The starting design is a 63-residue helical minibinder set against an RNA polymerase sigma factor 70 region 4 type 2 domain-containing protein from Planctomycetota.

Target: MDNAENANERTLGRYRDYLLVLARLHLGARLRTKLDASDIVQQTILQAHTHQAQFRGATEAEWLGWLRVILANTLAGVVREFETAARDLSRERSLEAALEQSSARLECLLAADQSSPSGGAVRGEELLSLARALSRLPDDQRLVVELHYLKVLPVADVAAHVGRTRPAVVGLLFRGLKKLRELLREPEEGAA

Starting binder: MSDDEEKVAELIAEIKEAYKEAKKTGDLNEKAKLYFRAFLAILRLIDIVDDDTAEQIAKEVFA

Co-folded model of the target and the binder:
Amino acid sequence: MDNAENANERTLGRYRDYLLVLARLHLGARLRTKLDASDIVQQTILQAHTHQAQFRGATEAEWLGWLRVILANTLAGVVREFETAARDLSRERSLEAALEQSSARLECLLAADQSSPSGGAVRGEELLSLARALSRLPDDQRLVVELHYLKVLPVADVAAHVGRTRPAVVGLLFRGLKKLRELLREPEEGAA
Amino acid sequence: MSDDEEKVAELIAEIKEAYKEAKKTGDLNEKAKLYFRAFLAILRLIDIVDDDTAEQIAKEVFA
């Protein structure tokens, strides 16, 4: 994360889709009727912009981790507001850990078609490109991809969750992954 | 034709083996990687057959 040229605060939008994937995975069903994940991401980006001078790390991984902390705090704040709950630091720490796990699974998706040593760690740009591609999938394809690969539900459980047959879920996964591969191979939208 | 049939059978076996391994691991990150590898094998069917046929094979494998 030496690309300090865009610690440019106004281009925090490049992390929008990454934060959006994580927010969608961790915004509870009850709150989804009242807020969507993009509202949470908007607040997170605003907070990151406001406080970015406080970031003390040096690497992209540290920067993404810092953004996840802000996202966790934003999610916890929304939960407190809508549930009339007292602040709970344990909830904030649990959300931070869960967001880190979801981010690690996103990295694992990128690494699965290569040997682990080929990149050591997935580069942040590749991670952002995958998140951007996920956001461009049709909603039903994106949902089953996220449930199966990021929430790690077996196909049968995904089918039960979305109220579809297993062959229908498999079809959605096939088309979603095919579209992801196309989006990741396009030079203008992501590196292949 | 026999070559293509062998390649399809090998890919199907790879898909089934990956999901069999995924059932054995308790590590969710490893499980997610195995799920993805299985579907990459399904997508490789496109190099042998067309998209619609590859999708149908995938549906039958998971049926």
């Amino acid at each position: 994360m030496d690309n300090a040229e865009n610690a440019n605060e106004r281009t925090l939008g490049r992390y929008r889709d990454y934060l959006l994937v994580l927010a969608r995975l961790h915004l509870g069903a009850r709150l989804r009727t009242k807020l969507d994940a993009s509202d949470i991401v908007q607040q997170t980006i605003l907070q990151a912009h406001t406080h970015q001078a406080q970031f003390r790390g040096a690497t992209e991984a540290e920067w993404l981790g810092w953004l996840r902390v802000i996202l966790a705090n934003t999610l916890a704040g929304v939960v407190r507001e809508f549930e009339t709950a007292a602040r709970d630091l344990s909830r904030e720490r649990s959300l931070e850990a869960a967001l880190e796990q979801s981010s690690a699974r996103l990295e694992c998706l990128l690494a699965a078609d290569q040997s682990s040593p080929s990149g050591g760690a997935v580069r942040g740009e590749e991670l952002l490109s995958l998140a951007r591609a996920l956001s461009r999938l049709p909603d039903d394809q994106r949902l089953v991809v996220e449930l199966h690969y990021l929430k790690v539900l077996p196909v049968a459980d995904v089918a039960a969750h979305v109220g579809r047959t297993r062959p229908a879920v498999v079809g959605l996964l096939f088309r979603g992954l095919k579209k992801l591969r196309e989006l990741l191979r396009e030079p203008e939208e992501g590196a292949a | 034709m026999s070559d293509d049939e062998e390649k399809v059978a090998e890919l199907i076996a790879e898909i089934k083996e990956a999901y069999k391994e995924a059932k054995k691991t308790g590590d969710l990150n490893e499980k997610a990687k195995l799920y993805f590898r299985a579907f990459l094998a399904i997508l490789r069917l496109i190099d042998i057959v067309d998209d619609d046929t590859a999708e149908q094979i995938a549906k039958e494998v998971f049926a």

All structures and binding effects here are computed, so experiments might show otherwise.

The binder's second helix lays Y35, F36, F39 and L43 across a surface that includes target Y149, V152 and L177. From the first helix, Y19 hydrogen-bonds to target H148. The third helix covers target V170 and F174, while its D51 and E55 form salt bridges with target K178 and R175. Each candidate is compared with the parent, the best design so far. Changes always refer to binder residues.

Is predicted binding preserved, improved, or reduced following N29D/A32S/V49L?

Prediction: Preserved. On the second helix, D29 turns a glancing contact into a hydrogen bond with target Q101 and a salt bridge with R105. S32 keeps target V152 and adds R105, while L49 sits in a loop away from the interface. The added contacts bring no clear gain, and the parent stays.

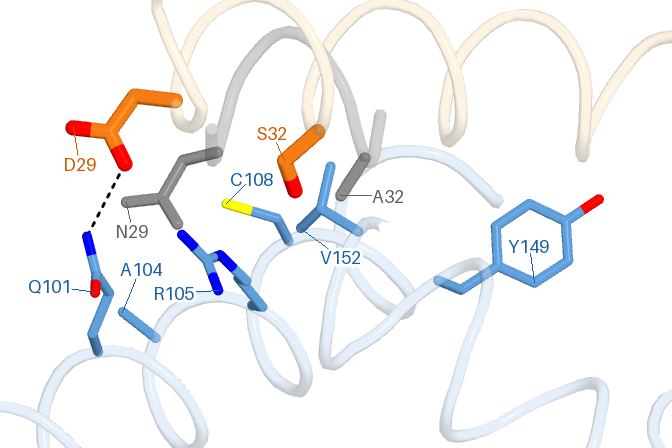
A32S and N29D near target Q101, R105 and V152, with old side chains gray, new ones orange and target residues blue. Each close-up shows one of several predicted models, with close polar atoms joined by dashes; the text follows the consensus of the predictions, so the two can differ.

Does N29V/L43I help or hurt?

Prediction: Hurts. V29 makes no lasting contact, and I43, branched closer to the backbone than leucine, keeps target R181 but loses L177. Binder F36 also leaves target Y149, and K59 leaves V170. Looser packing may explain the drop.

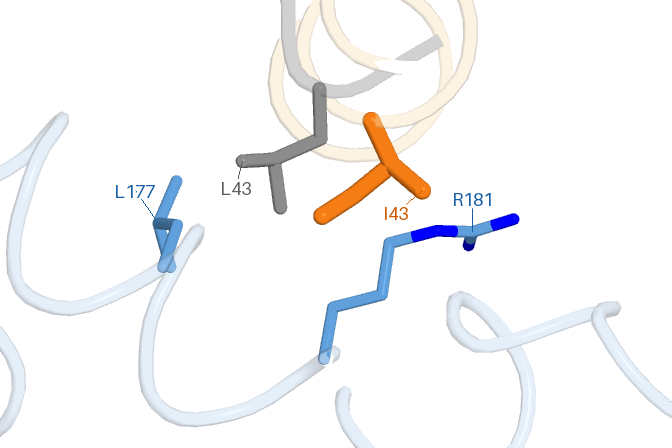
L43I by target L177 and R181, with the old binder laid onto the new pose.

Does Y19T/L43I damage binding to the target?

Prediction: It doesn't; binding is stable, and the parent stays. T19 gives up target H148, suggesting that this hydrogen bond is dispensable. Here I43 reaches both target L177 and R181, with a backbone hydrogen bond to the latter, so isoleucine need not break that packing.

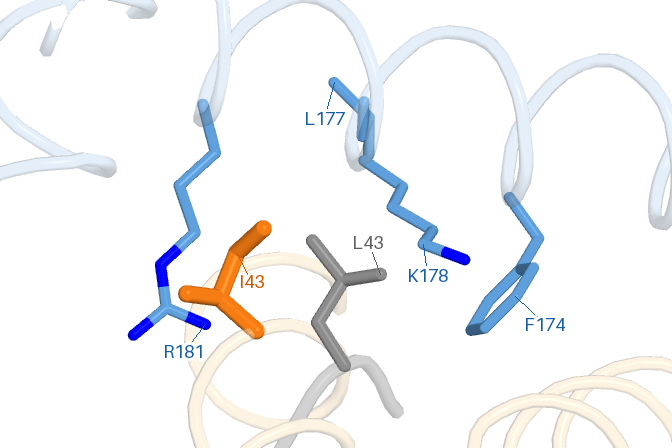
L43I beside target L177 and R181.

Would the L28E/K33R/E55Y variant bind better or worse than the parent?

Prediction: Worse. E28 trades hydrophobic contact with target V152 for a salt bridge to R105, and R33 stays off the interface. Y55 lies against target V170, G171 and F174 but cannot pair its way to R175's charge as glutamate does. Either trade could be costly.

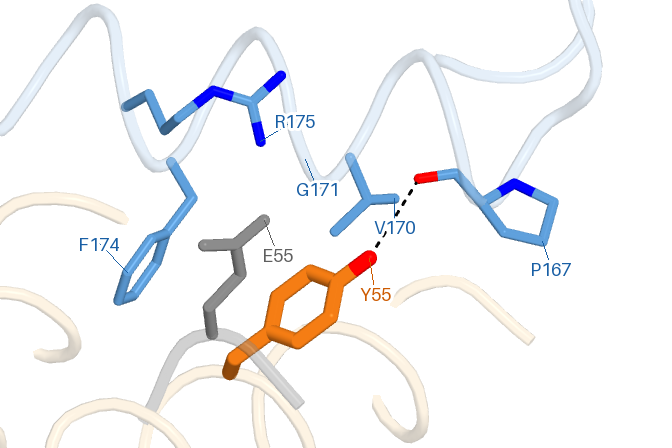
E55Y among target V170, G171, F174 and R175.

Is predicted binding preserved, improved, or reduced following L43N/D51E/F62I?

Prediction: Improved, and this candidate becomes the parent. N43 replaces leucine's packing with hydrogen bonds involving the backbone of target A112 and, through its own backbone, R181. The longer E51 keeps the salt bridge to target K178 and reaches F174. I62 holds target V170 but releases V155. Binder F39 and L40 also gain contacts along target A112 to S115, so closer seating there may contribute, though no single change can take the credit.

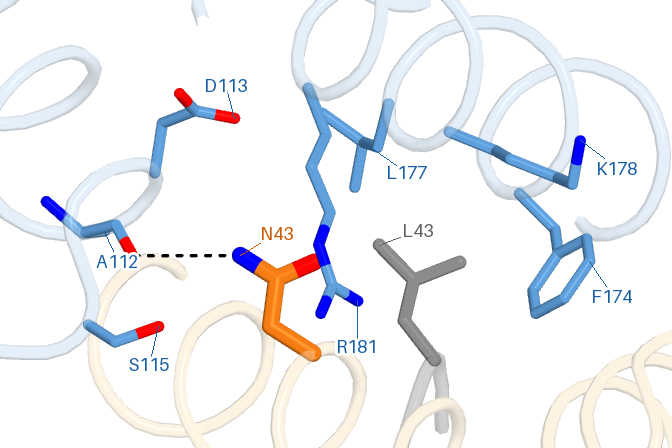
L43N near target A112, D113 and R181.

Does A32N/Y35K/E55G help or hurt?

Prediction: Hurts badly, leaving no reliable model of the complex. In the parent, A32 and Y35 cover target V152, with the tyrosine also meeting H148 and Y149. Polar or charged replacements probably suit that patch poorly. Glycine at 55 also removes the partner for target R175 and may loosen the third helix.

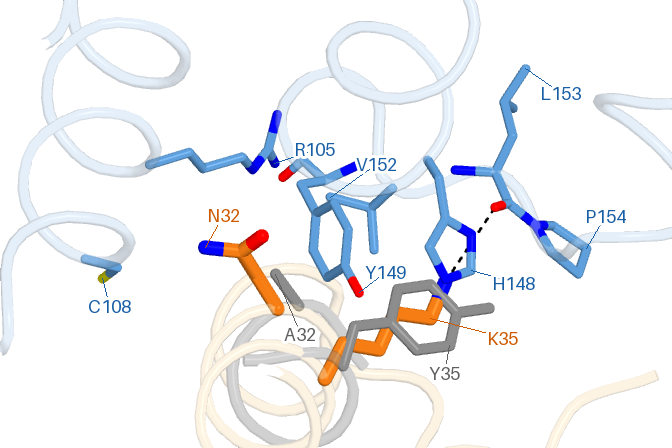
Y35K and A32N by target H148, Y149 and V152.

Does Y19F/L28F/E55N damage binding to the target?

Prediction: It does; binding suffers greatly, and the binder cannot be placed with confidence. F19 lacks the hydroxyl for hydrogen bonding to target H148, F28 adds bulk where leucine meets V152, and N55 has no charge to offer R175. Since Y19T is tolerated, the other changes are likelier causes.

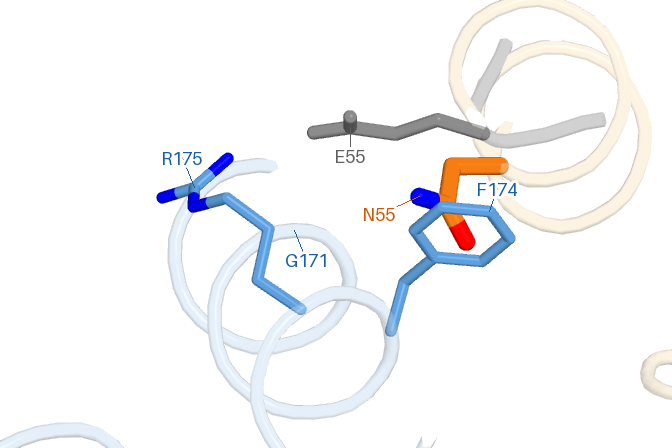
E55N near target F174 and R175, with the variant laid onto the earlier design's pose.

Would the F36W/E51F/E55A variant bind better or worse than the parent?

Prediction: Worse. The parent's F36 fits among target R105, C108, L109, A112 and Y149, whereas the larger W36 retains only L109 and Y149. F51 and A55 both touch target F174, but the salt bridges to K178 and R175 disappear. Poorer fit and lost charge pairing are both plausible causes.

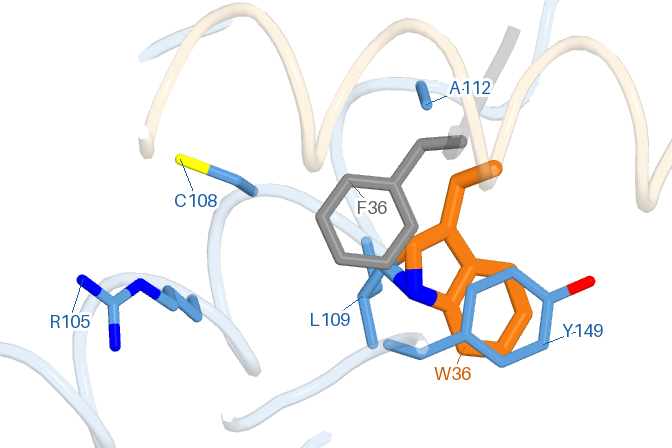
F36W among target C108, L109, A112 and Y149.

Is predicted binding preserved, improved, or reduced following N29H/E51D?

Prediction: Preserved, with no change of parent. H29 drops the hydrogen bond that the parent's N29 makes to target R105. The shorter D51 loses target F174 but still pairs with K178. Neither lost contact appears essential.

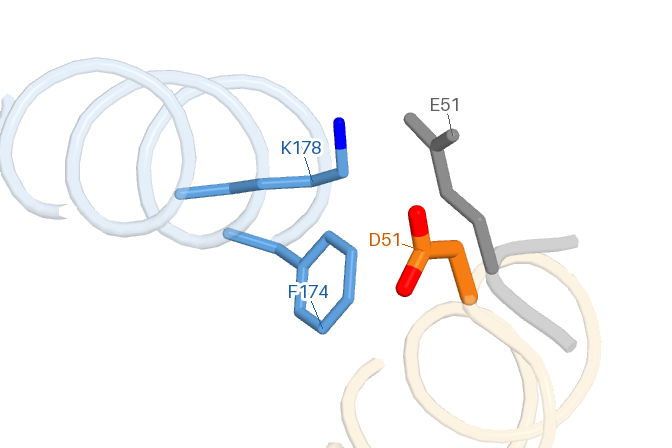
E51D beside target F174 and K178.

Does Y19L/D47G/K59S help or hurt?

Prediction: Hurts substantially. L19 leaves target H148, while S59 still touches V170. G47 removes the parent's salt bridge from the end of the second helix to target R181, and binder F39 slips off A112 and D113. Given the tolerance for Y19T, losing D47 is a reasonable suspect.

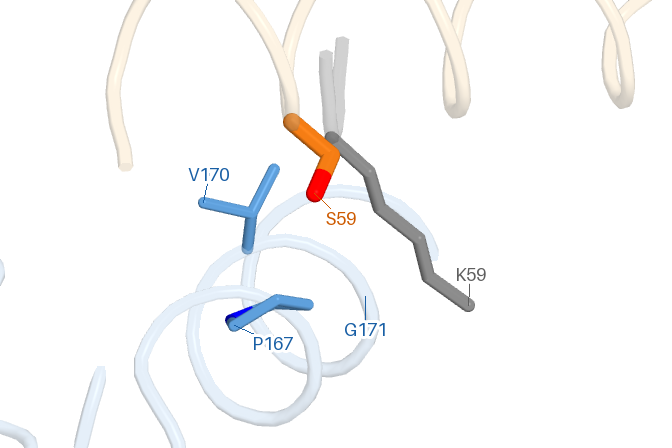
K59S near target P167 and V170.

Does Y19H/K31R/F39M damage binding to the target?

Prediction: It doesn't; binding is stable, and the parent is kept. H19 only grazes target H148, while R31 stays against V152 and adds a hydrogen bond to its backbone. Flexible M39 keeps phenylalanine's contacts except target D113, suggesting that this site needs no aromatic ring.

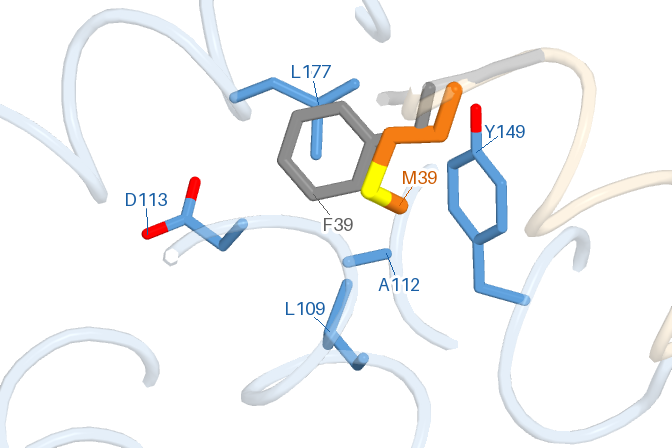
F39M among target L109, A112, Y149 and L177.

Would the N29E/D47Y variant bind better or worse than the parent?

Prediction: Much worse, and in a different pose. E29 lands by target P154 and V155 instead of R105, while Y47 hydrogen-bonds to E126 instead of pairing with R181. Losing that charge pair may help unseat the binder.

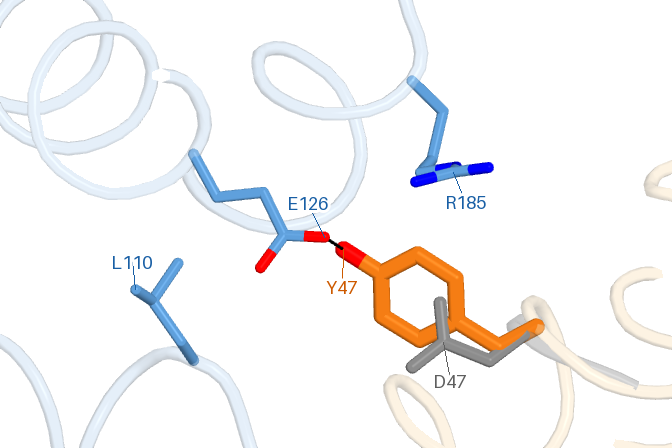
D47Y near target E126, with the old binder laid onto the new pose.

Is predicted binding preserved, improved, or reduced following L28W/A54F?

Prediction: Reduced. Both larger rings extend their reach, W28 from target V152 to R105, and F54 from target F174 to V170. But the pose shifts, taking binder Y35 off target Y149 and F36 off R105 and L109. Extra bulk seems to come at the expense of central packing.

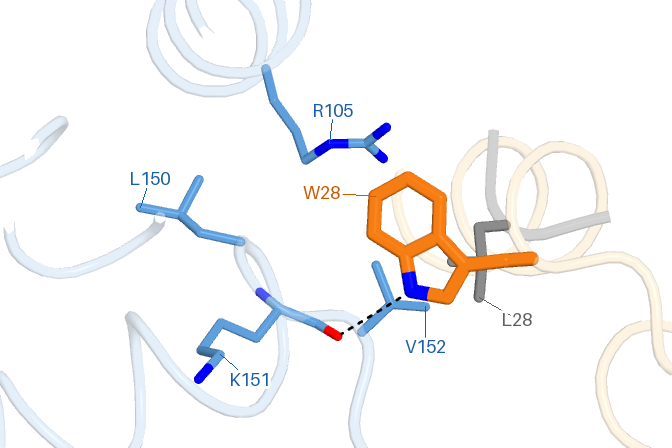
L28W beside target R105 and V152.

Does L40F/D47W/E51K help or hurt?

Prediction: Hurts. F40 adds target A112 to its contact with S115, but W47 finds no lasting partner in place of R181. K51 still touches target K178, now placing like charges together, and loses F174. The poorer charge match probably outweighs the added packing.

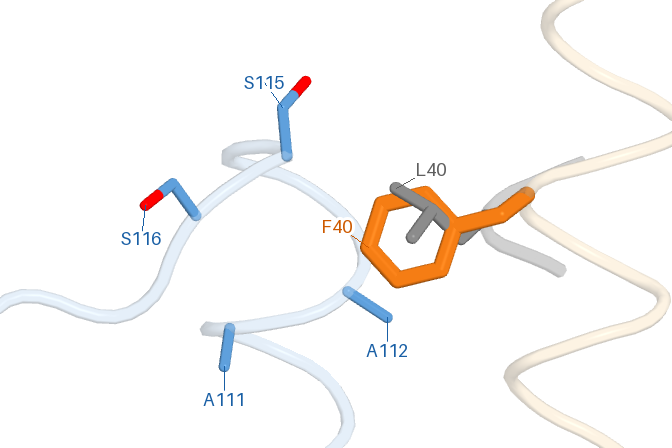
L40F near target A112 and S115.

Does F39W/I42V damage binding to the target?

Prediction: It doesn't; binding is stable, so the parent remains. W39 keeps target Y149 and L177 while losing L109, A112 and D113, and the smaller V42 still meets F174. The retained hydrophobic contacts appear sufficient.

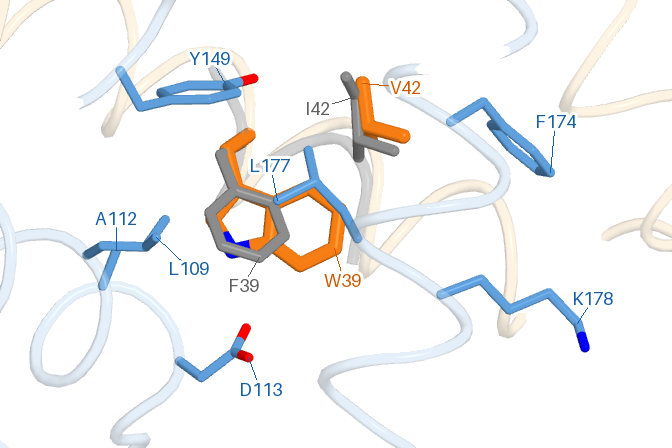
F39W and I42V by target Y149, F174 and L177.

Would the F39I/E51L variant bind better or worse than the parent?

Prediction: Better, and it becomes the parent. Compact I39 holds target A112, Y149 and L177, giving up L109 and D113. L51 loses the salt bridge but still lies against target F174 and K178, whose long carbon chain can suit a nonpolar neighbor. Binder N43 gains packing with target R181. A closer hydrophobic fit is plausible, but the contacts do not reveal which change matters more.

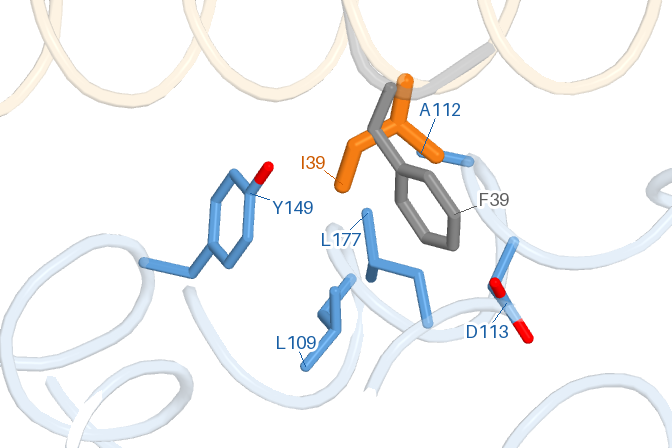
F39I among target A112, Y149 and L177.

The best design overall carries F39I/L43N/D51L/F62I and is predicted to bind far better than the start.

Final binder: MSDDEEKVAELIAEIKEAYKEAKKTGDLNEKAKLYFRAILAINRLIDIVDLDTAEQIAKEVIA

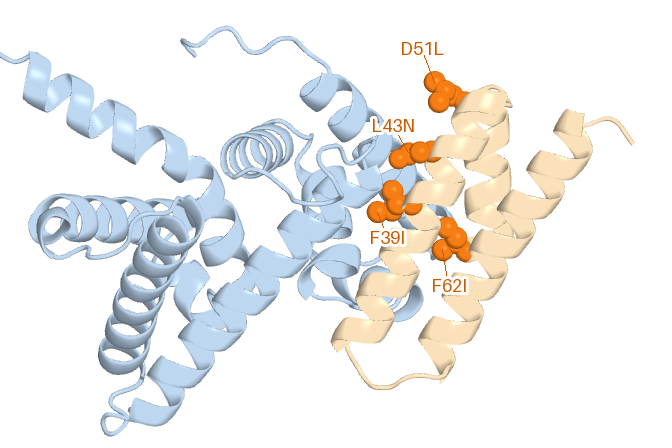
The whole final complex, with the target pale blue, the binder pale orange and side chains that differ from the start as orange spheres.

The predictions favor a hydrophobic center, with binder Y35 and F36 covering target H148, Y149, V152 and L109, and a nonpolar residue at 39 meeting Y149 and L177. The best design uses isoleucine there, though methionine and tryptophan are tolerated. Around target F174 it places I42, I46, A54 and L51, with I62 against V170. Polar N43 suits the target backbone at A112 and D113.

The predictions also favor keeping acidic D47 and E55 opposite target R181 and R175. Every candidate replacing either fares worse, although always alongside other changes. The salt bridge to target K178 and the hydrogen bonds from binder positions 19 and 29 look optional. On the same evidence, it seems best to avoid larger rings at 28, 36 and 54, a positive charge at 35 or 51, and glycine in place of those acidic residues.